The target is a DUF5615 domain-containing protein from the Microgenomates group.

Target sequence: MPKFLLDANLSPETAEYLRSLGYQAESIQEQGLGNLTDEQVVQKAINEGSVIVTFDRDFSQSWYLSYQGKISIVWLRLKKQTVEHVNVVLGDILEQVTEEEFKETLIAIGEEEYKLIRW

Starting nanobody, numbered sequentially: EVQLLESGGGEVQPGGSLRLSCAASGFTLSSYAVSWYRQAPGKQREWVSTILSKGYTGYAESVKGRFTISRDNAKNTLYLQMSSLRAEDTAVYYCAKRKKALGSDDYSSGLYWGQGTLVTVKP

Here is the predicted structure of the unmutated complex.
């Protein structure tokens, strides 16, 4: 079962939501780690075997350029970033994507579509 | 083959109510997240509501408290109960289910869409 690490820009309420669905989830914001650089967030995710959940395009660029697909990212490209919308979008993906499919995969999620991208 | 067929649209006075239906075939509706979207004339399509397979629901802020998503698993049908309708609710309403696509070939995952049902709120 995948473990999730929510970037500082996502609400702690979304981590609570994922835990209510039975997933392991940690929020950078809950842990008081909002001062971590993107590289430090990635290193934490690698050390813990976590999937990064983020609004930030820079993580998707790093997936290609710095890590050659060796990390796991959910990149949310939503116009409406309300907690409720984020939660149902993540809930949908979690019902459809297997633990193996999260590994070393960039999942780019838009308003009307998502893509699973593998190296 | 996945198919989604919306019905129940029509003209309604402000403050009125309508119930939209979406008959699903080609998949078991209760096994997937299914959603309502809408598109007003000249606007981009926007998310309205979702029900997850486990029954959790979410709503766009503009409709929260006025719209209720539900399903009837025996009929394989999704519903949207709309109340306290306003002029800004005028739109074509679509039900939708996400496609799952895997690949390094840049396949877009998309949605299976119905053809839509028109809701018009008149003065």
């Amino acid at each position: 079962m995948p473990k999730f690490l929510l970037d500082a820009n996502l609400s702690p309420e979304t981590a609570e939501y994922l835990r209510s669905l039975g997933y392991q989830a940690e929020s950078i914001q809950e842990q008081g780690l909002g001062n971590l650089t993107d590289e430090q967030v990635v290193q934490k995710a690698i050390n813990e075997g976590s999937v990064i959940v983020t609004f930030d395009r820079d993580f998707s660029q790093s997936w290609y350029l710095s890590y050659q697909g060796k990390i796991s990212i959910v990149w949310l490209r939503l116009k409406k970033q309300t907690v409720e919308h984020v939660n149902v979008v993540l809930g949908d993906i979690l019902e459809q994507v297997t633990e193996e499919e999260f590994k070393e995969t960039l999942i780019a999620i838009g308003e009307e579509e998502y893509k699973l991208i593998r190296w | 083959e996945v198919q989604l067929l919306e019905s129940g649209g029509g003209e309604v006075q402000p403050g009125g109510s309508l119930r939209l239906s979406c008959a699903a075939s080609g998949f078991t509706l209760s096994s997937y997240a299914v959603s309502w979207y809408r598109q007003a004339p000249g606007k981009q399509r926007e998310w309205v509501s979702t029900i997850l397979s486990k029954g959790y629901t979410g709503y766009a802020e503009s409709v929260k408290g006025r719209f209720t998503i539900s399903r009837d698993n025996a009929k394989n049908t999704l519903y949207l109960q709309m109340s306290s309708l306003r002029a800004e609710d005028t739109a074509v309403y679509y039900c939708a289910k996400r496609k799952k696509a895997l690949g390094s070939d840049d396949y877009s995952s998309g949605l299976y869409w119905g053809q839509g049902t028109l809701v018009t709120v008149k003065p």

All structures here are models, and the effects on binding are computed from them rather than measured.

## Round 1: Y32F + S53R + Y56N

In the starting nanobody, our first parent, Y32 rests against target Q96, S53 hydrogen-bonds to target E95 through both backbone and side chain, and Y56 lies on target L21. Predicted affinity is lower with the three mutations. The variant cannot be placed reliably; losing the serine's hydroxyl bond is one possible cause among several.

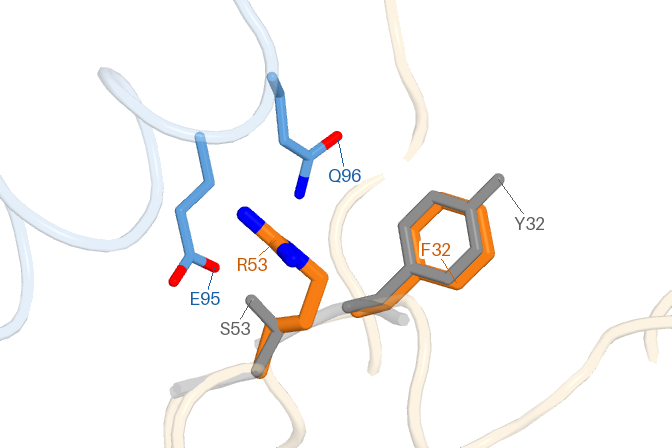
S53R and Y32F near target E95 and Q96, with old side chains gray, new ones orange and target residues blue. Here and below, any dashes link polar atoms that lie close in one sampled model; the description keeps to bonds found in a majority of the models.

## Round 2: G58P

G58 in CDR2 just grazes target E84 and V88. Proline scores far below the parent and yields no dependable complex. Its ring may crowd the target helix or distort the nanobody's backbone.

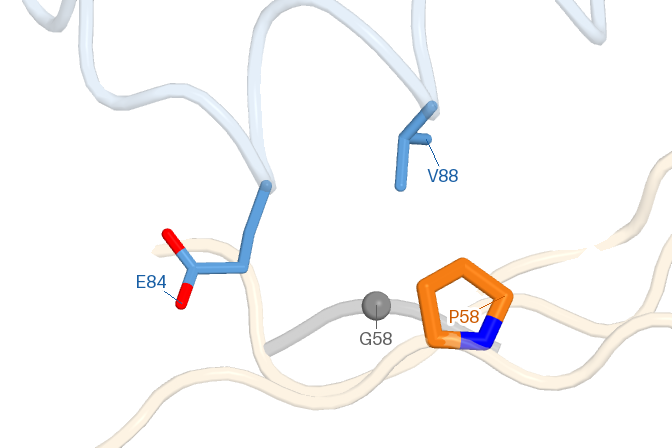
G58P beside target E84 and V88.

## Round 3: Y32F + R98L + G103S

Y32 in CDR1 touches target Q96. In CDR3, R98 forms a salt bridge with target D92 and leans on target Y114, while G103 skims target L116 and I117. The combination is predicted to impair binding. Its contacts are uncertain, but leucine cannot make the salt bridge, which plausibly contributes.

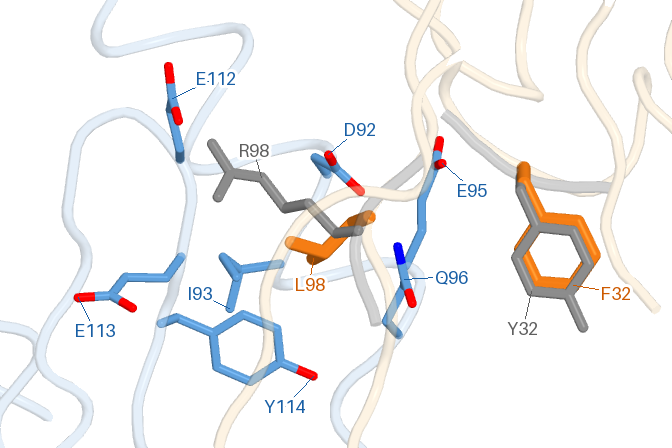
R98L and Y32F near target D92, Q96 and Y114.

## Round 4: G58Y

Tyrosine replaces the glycine lying close to target E84 and V88. This is computed to be strongly unfavorable, and no clear binding mode emerges. Since proline and tyrosine both cost so much, the position probably has little room or needs glycine's backbone freedom.

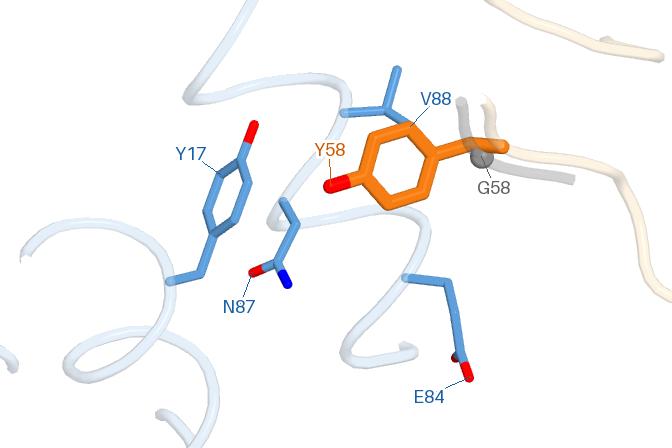
G58Y with target Y17, E84, N87 and V88.

## Round 5: L52D + G58S + R98K

L52 in CDR2 covers target G91 and D92, G58 sits by target E84 and V88, and R98 pairs with target D92. The variant scores below the parent, with no trustworthy model of the complex. Aspartate could be repelled by target D92, although the other mutations may share the blame.

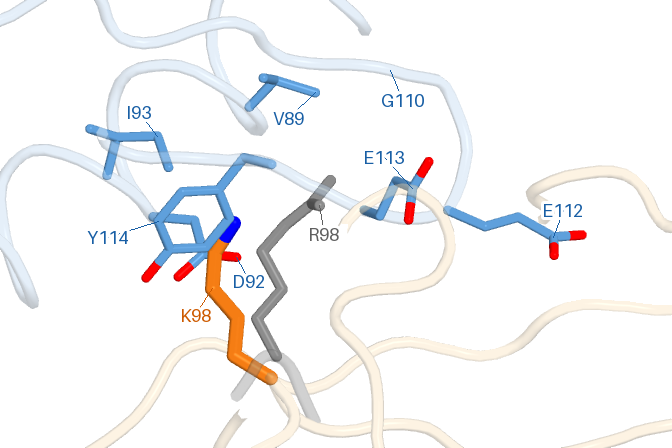
R98K overlaid on the parent's pose, near target D92, E112 and Y114.

## Round 6: R98W

Here only the arginine contacting target D92 and Y114 changes. Tryptophan is predicted to be deleterious, so the starting design remains the parent. The new geometry is unresolved, but the result suggests that a large ring cannot make up for the lost charge pair.

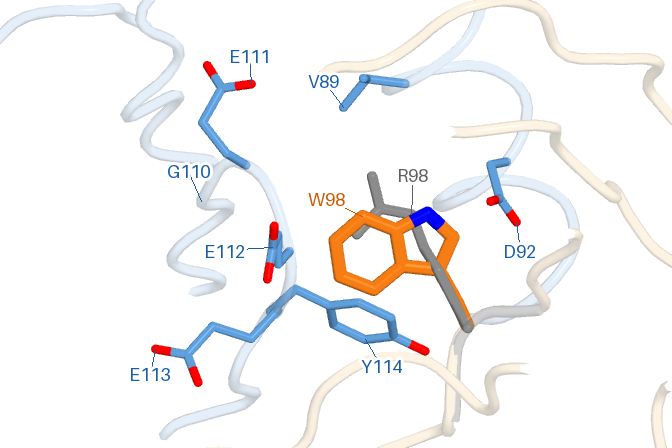
R98W among target D92, E112, E113 and Y114.

## Round 7: S104G + S109V

Within CDR3, S104 has no lasting contact with the target, and S109 only brushes target E113. Predicted affinity is higher, and this variant becomes the parent.

V109 lies against target Y114, and their backbones share a hydrogen bond. Valine favors extended conformations, so it may help the loop pair with the target strand, though S104G could also contribute. Elsewhere, nanobody A33, K64 and D106 gain contacts with target E95, E84 and I117, respectively. Nanobody Y32 and K100 give up contacts with target Q96, and L102 leaves target L116.

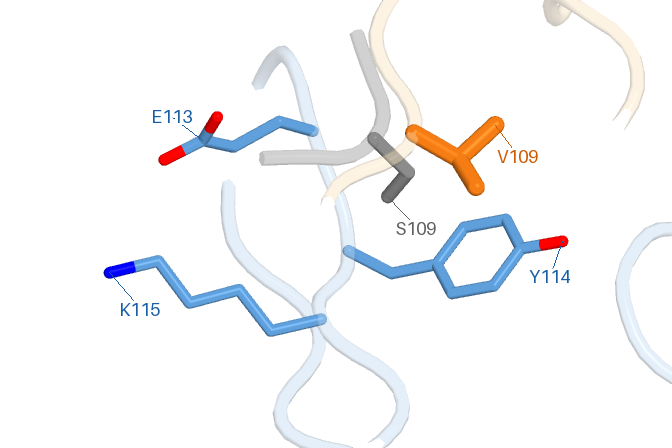
S109V alongside target E113, Y114 and K115.

## Round 8: D106K + Y107F

D106 touches target I117 and hydrogen-bonds to the backbone of target R118. Y107 hydrogen-bonds to target E101 and meets target L116 through both packing and backbone pairing. The double mutation is predicted to impair binding severely, and its placement is unreliable. Phenylalanine lacks the hydroxyl for target E101, and lysine brings positive charge near target R118; either could matter.

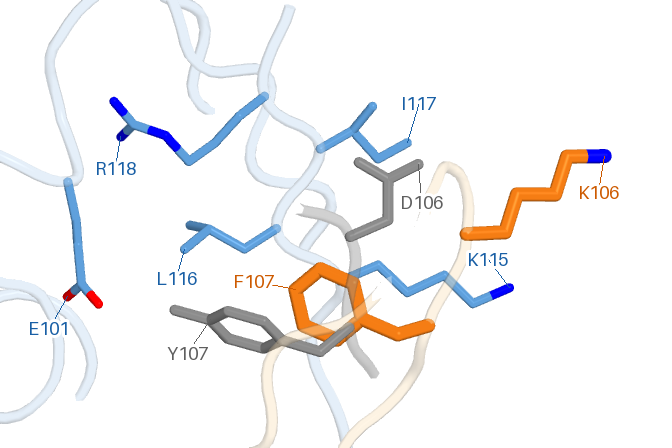
Y107F and D106K with target E101, L116, I117 and R118.

## Round 9: S108D

S108 in CDR3 hydrogen-bonds to target E113. Aspartate scores far below the parent. It hardly reaches that glutamate, probably because the two acids repel each other. Its neighbors suffer too: Y107 loses its hydrogen bonds to target E101 and L116, and D106 comes off target I117. New packing of nanobody K100 against target Y114 and L116 apparently does not compensate.

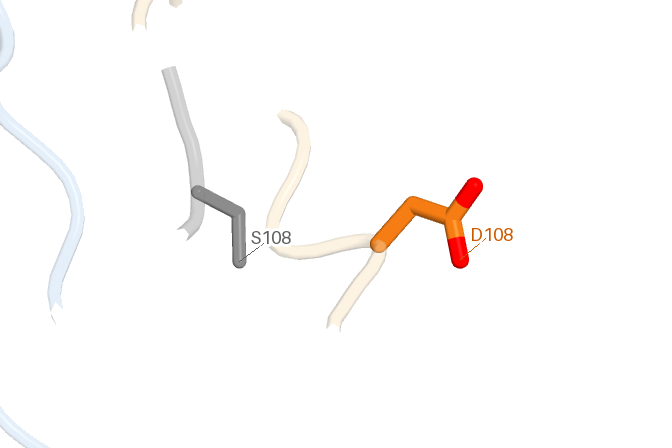
S108D, with the parent overlaid on the variant's pose.

## Round 10: K54N

K54 in CDR2 makes only glancing contact with target L21 and E95. Asparagine is predicted to be beneficial and is carried forward. It still just grazes target L21, while nanobody L52 gains packing against target V88. The loop may settle better on the helix, but the asparagine's own contacts do not explain the gain.

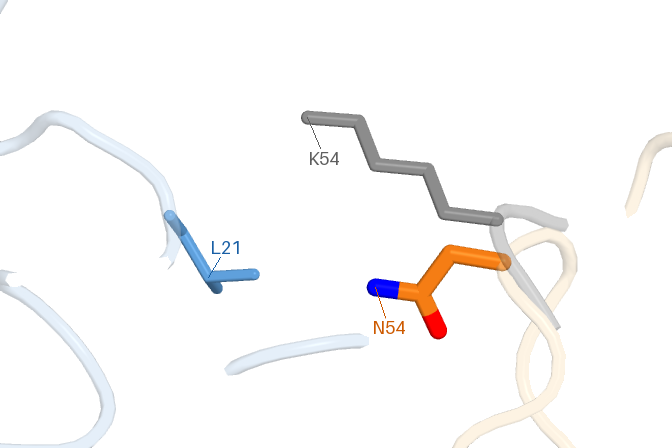
K54N near target L21.

## Round 11: S31N + R98W

S31 in CDR1 brushes target E95, and R98 now lies against target Q96 and Y114 while keeping its salt bridge to target D92. Predicted affinity is much lower for this pair. N31 remains peripheral. W98 hydrogen-bonds to target D92 and packs against it and target E112, E113 and Y114. As in round 6, aromatic bulk seems a poor substitute for positive charge in this acidic patch.

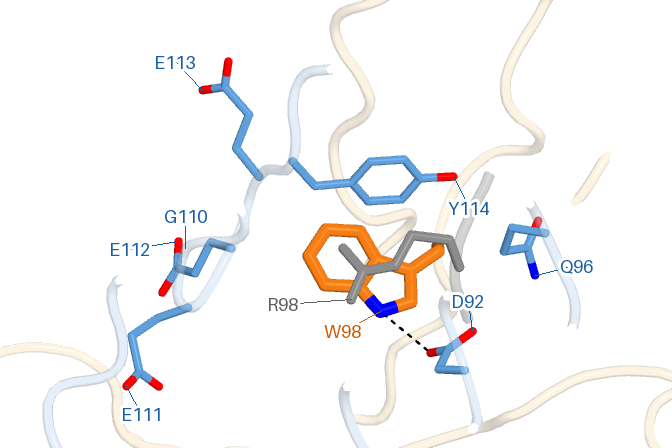
R98W with target D92, Q96, E112, E113 and Y114.

## Round 12: S31H + G104S + D106S

S31 sits at the edge of target E95, and the backbone of G104 hydrogen-bonds to target R118. D106 contacts target I117 and the backbone of target R118. Together the mutations are computed to be favorable, giving a new parent.

S106 keeps the hydrogen bond to the target backbone, while H31 and S104 only skim target E95 and R118, respectively. Position 106 evidently needs no charge for that bond, but the contacts neither explain the improvement nor single out one mutation.

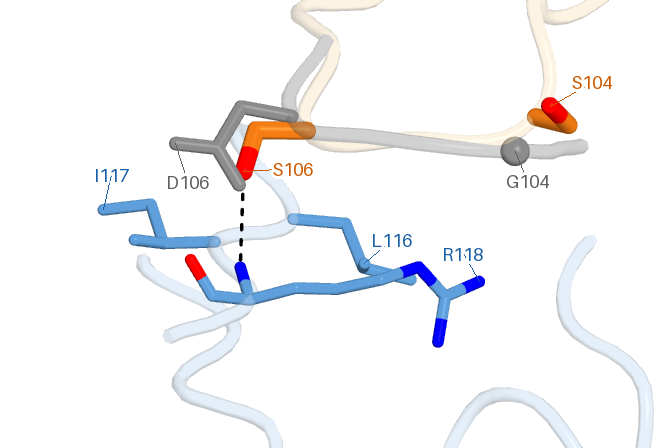
D106S and G104S beside target L116, I117 and R118.

## Round 13: S106Y

The parent's S106 hydrogen-bonds to the backbone of target R118. Tyrosine is predicted to be strongly deleterious. It trades that bond for packing against target I117. Nanobody R98 also loses a hydrogen bond to the backbone of target E112, and Y107 lifts off target Y114, suggesting that the bulky ring displaces CDR3.

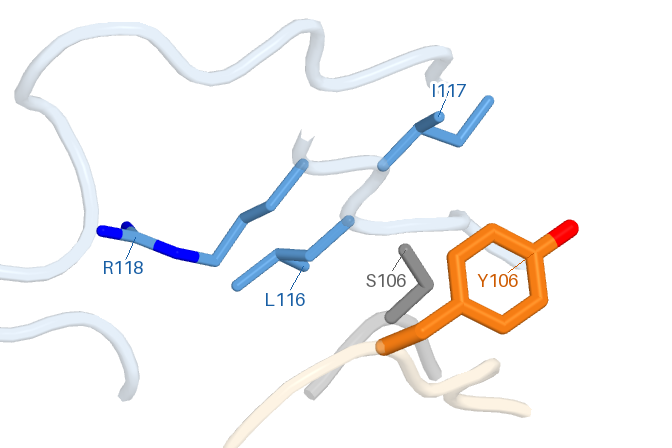
S106Y next to target L116, I117 and R118.

## Round 14: L52R + S104Y + V109Y

L52 sits on target V88, G91 and D92, S104 lightly touches target R118, and V109 pairs with target Y114. The variant scores far below the parent and has no convincing docked arrangement. All three side chains grow, so crowding is plausible, particularly at the closely packed positions 52 and 109.

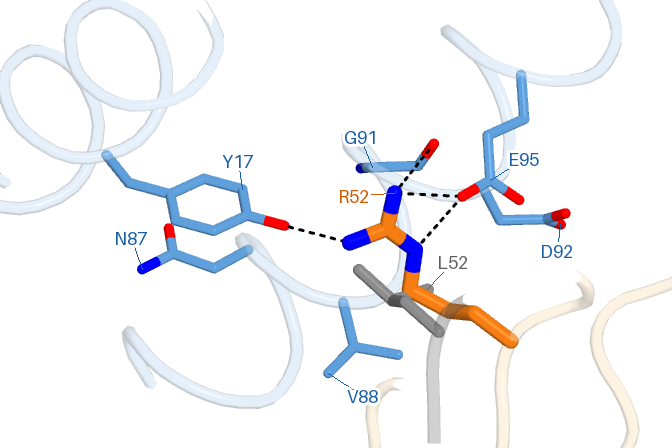
L52R with target V88, G91, D92 and E95.

## Round 15: L52E + Y56M + S106E

L52 covers target V88, G91 and D92, and Y56 now nestles against target Y17, N87 and V88, hydrogen-bonding to the asparagine. S106 holds the backbone of target R118. These mutations are computed to be highly unfavorable. With no reliable structure, the cause is uncertain, but two added acids and a lost aromatic ring probably suit this acidic surface poorly.

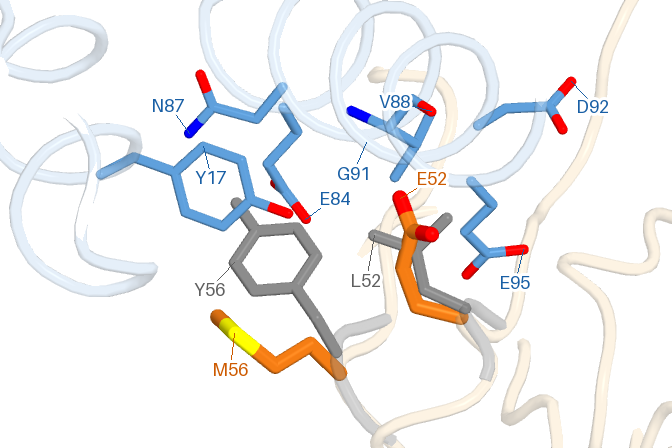
L52E and Y56M overlaid on the parent's pose, near target Y17, N87, V88 and D92.

## Round 16: S104G + Y107T

S104 grazes target R118, while Y107 lies across target Y114 and L116 and hydrogen-bonds to target E101. Predicted affinity is far lower. G104 makes no persistent contact, and T107 retains only the backbone pairing with target L116. Nanobody S106 loses its bond to target R118 and L52 leaves target V88, although K100 picks up target Q96 and E101. Earlier parents carried glycine at 104, so the missing tyrosine is the likelier cause.

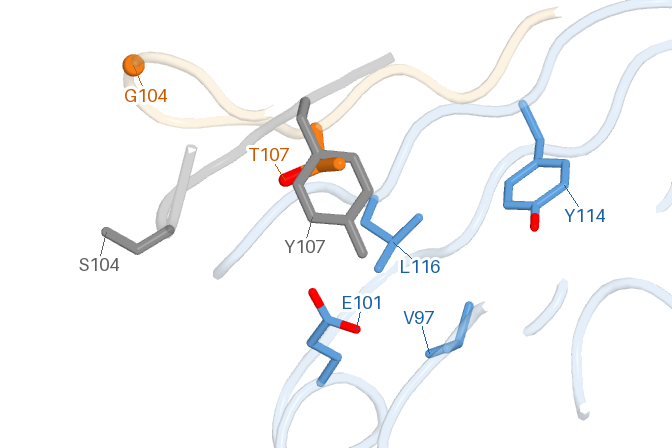
Y107T and S104G with target V97, E101, Y114 and L116.

## What this target wants

The best of the series is the round 12 variant, which scores far above the start. It carries S31H + K54N + D106S + S109V, with position 104 back at serine.

Final sequence: EVQLLESGGGEVQPGGSLRLSCAASGFTLSHYAVSWYRQAPGKQREWVSTILSNGYTGYAESVKGRFTISRDNAKNTLYLQMSSLRAEDTAVYYCAKRKKALGSDSYSVGLYWGQGTLVTVKP

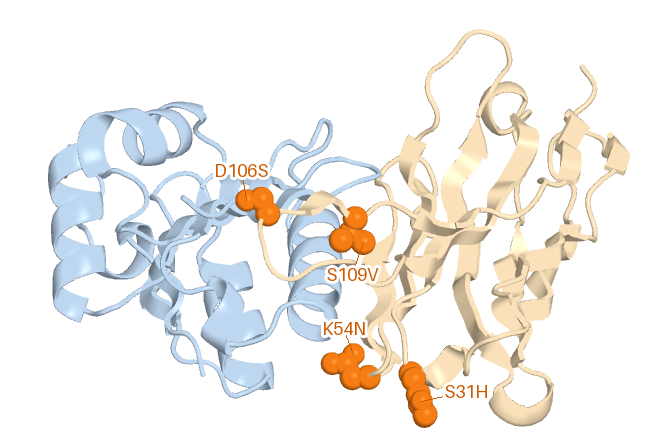
The final complex, with the target pale blue, the nanobody pale orange and side chains that differ from the start as orange spheres.

The predictions favor a nanobody that covers a target helix with CDR2 and pairs CDR3 with a target strand. On the helix, nanobody W47, T50, L52 and Y56 supply largely hydrophobic packing around target V88, and S53 offers hydrogen bonds to target E95. Glycine is preferred at 58, and asparagine over lysine at 54. Between helix and strand, arginine at 98 answers the charge of target D92.

Along the strand, the favored pattern is a small hydrogen-bonding residue at 106, tyrosine at 107 reaching target E101, neutral serine at 108 beside target E113, and valine at 109 against target Y114.

The single mutations argue against proline or tyrosine at 58, tryptophan at 98, a bulky ring at 106 and an acid at 108. Charge at 52 and replacement of Y107 also look best avoided, though that evidence comes only from combined mutations.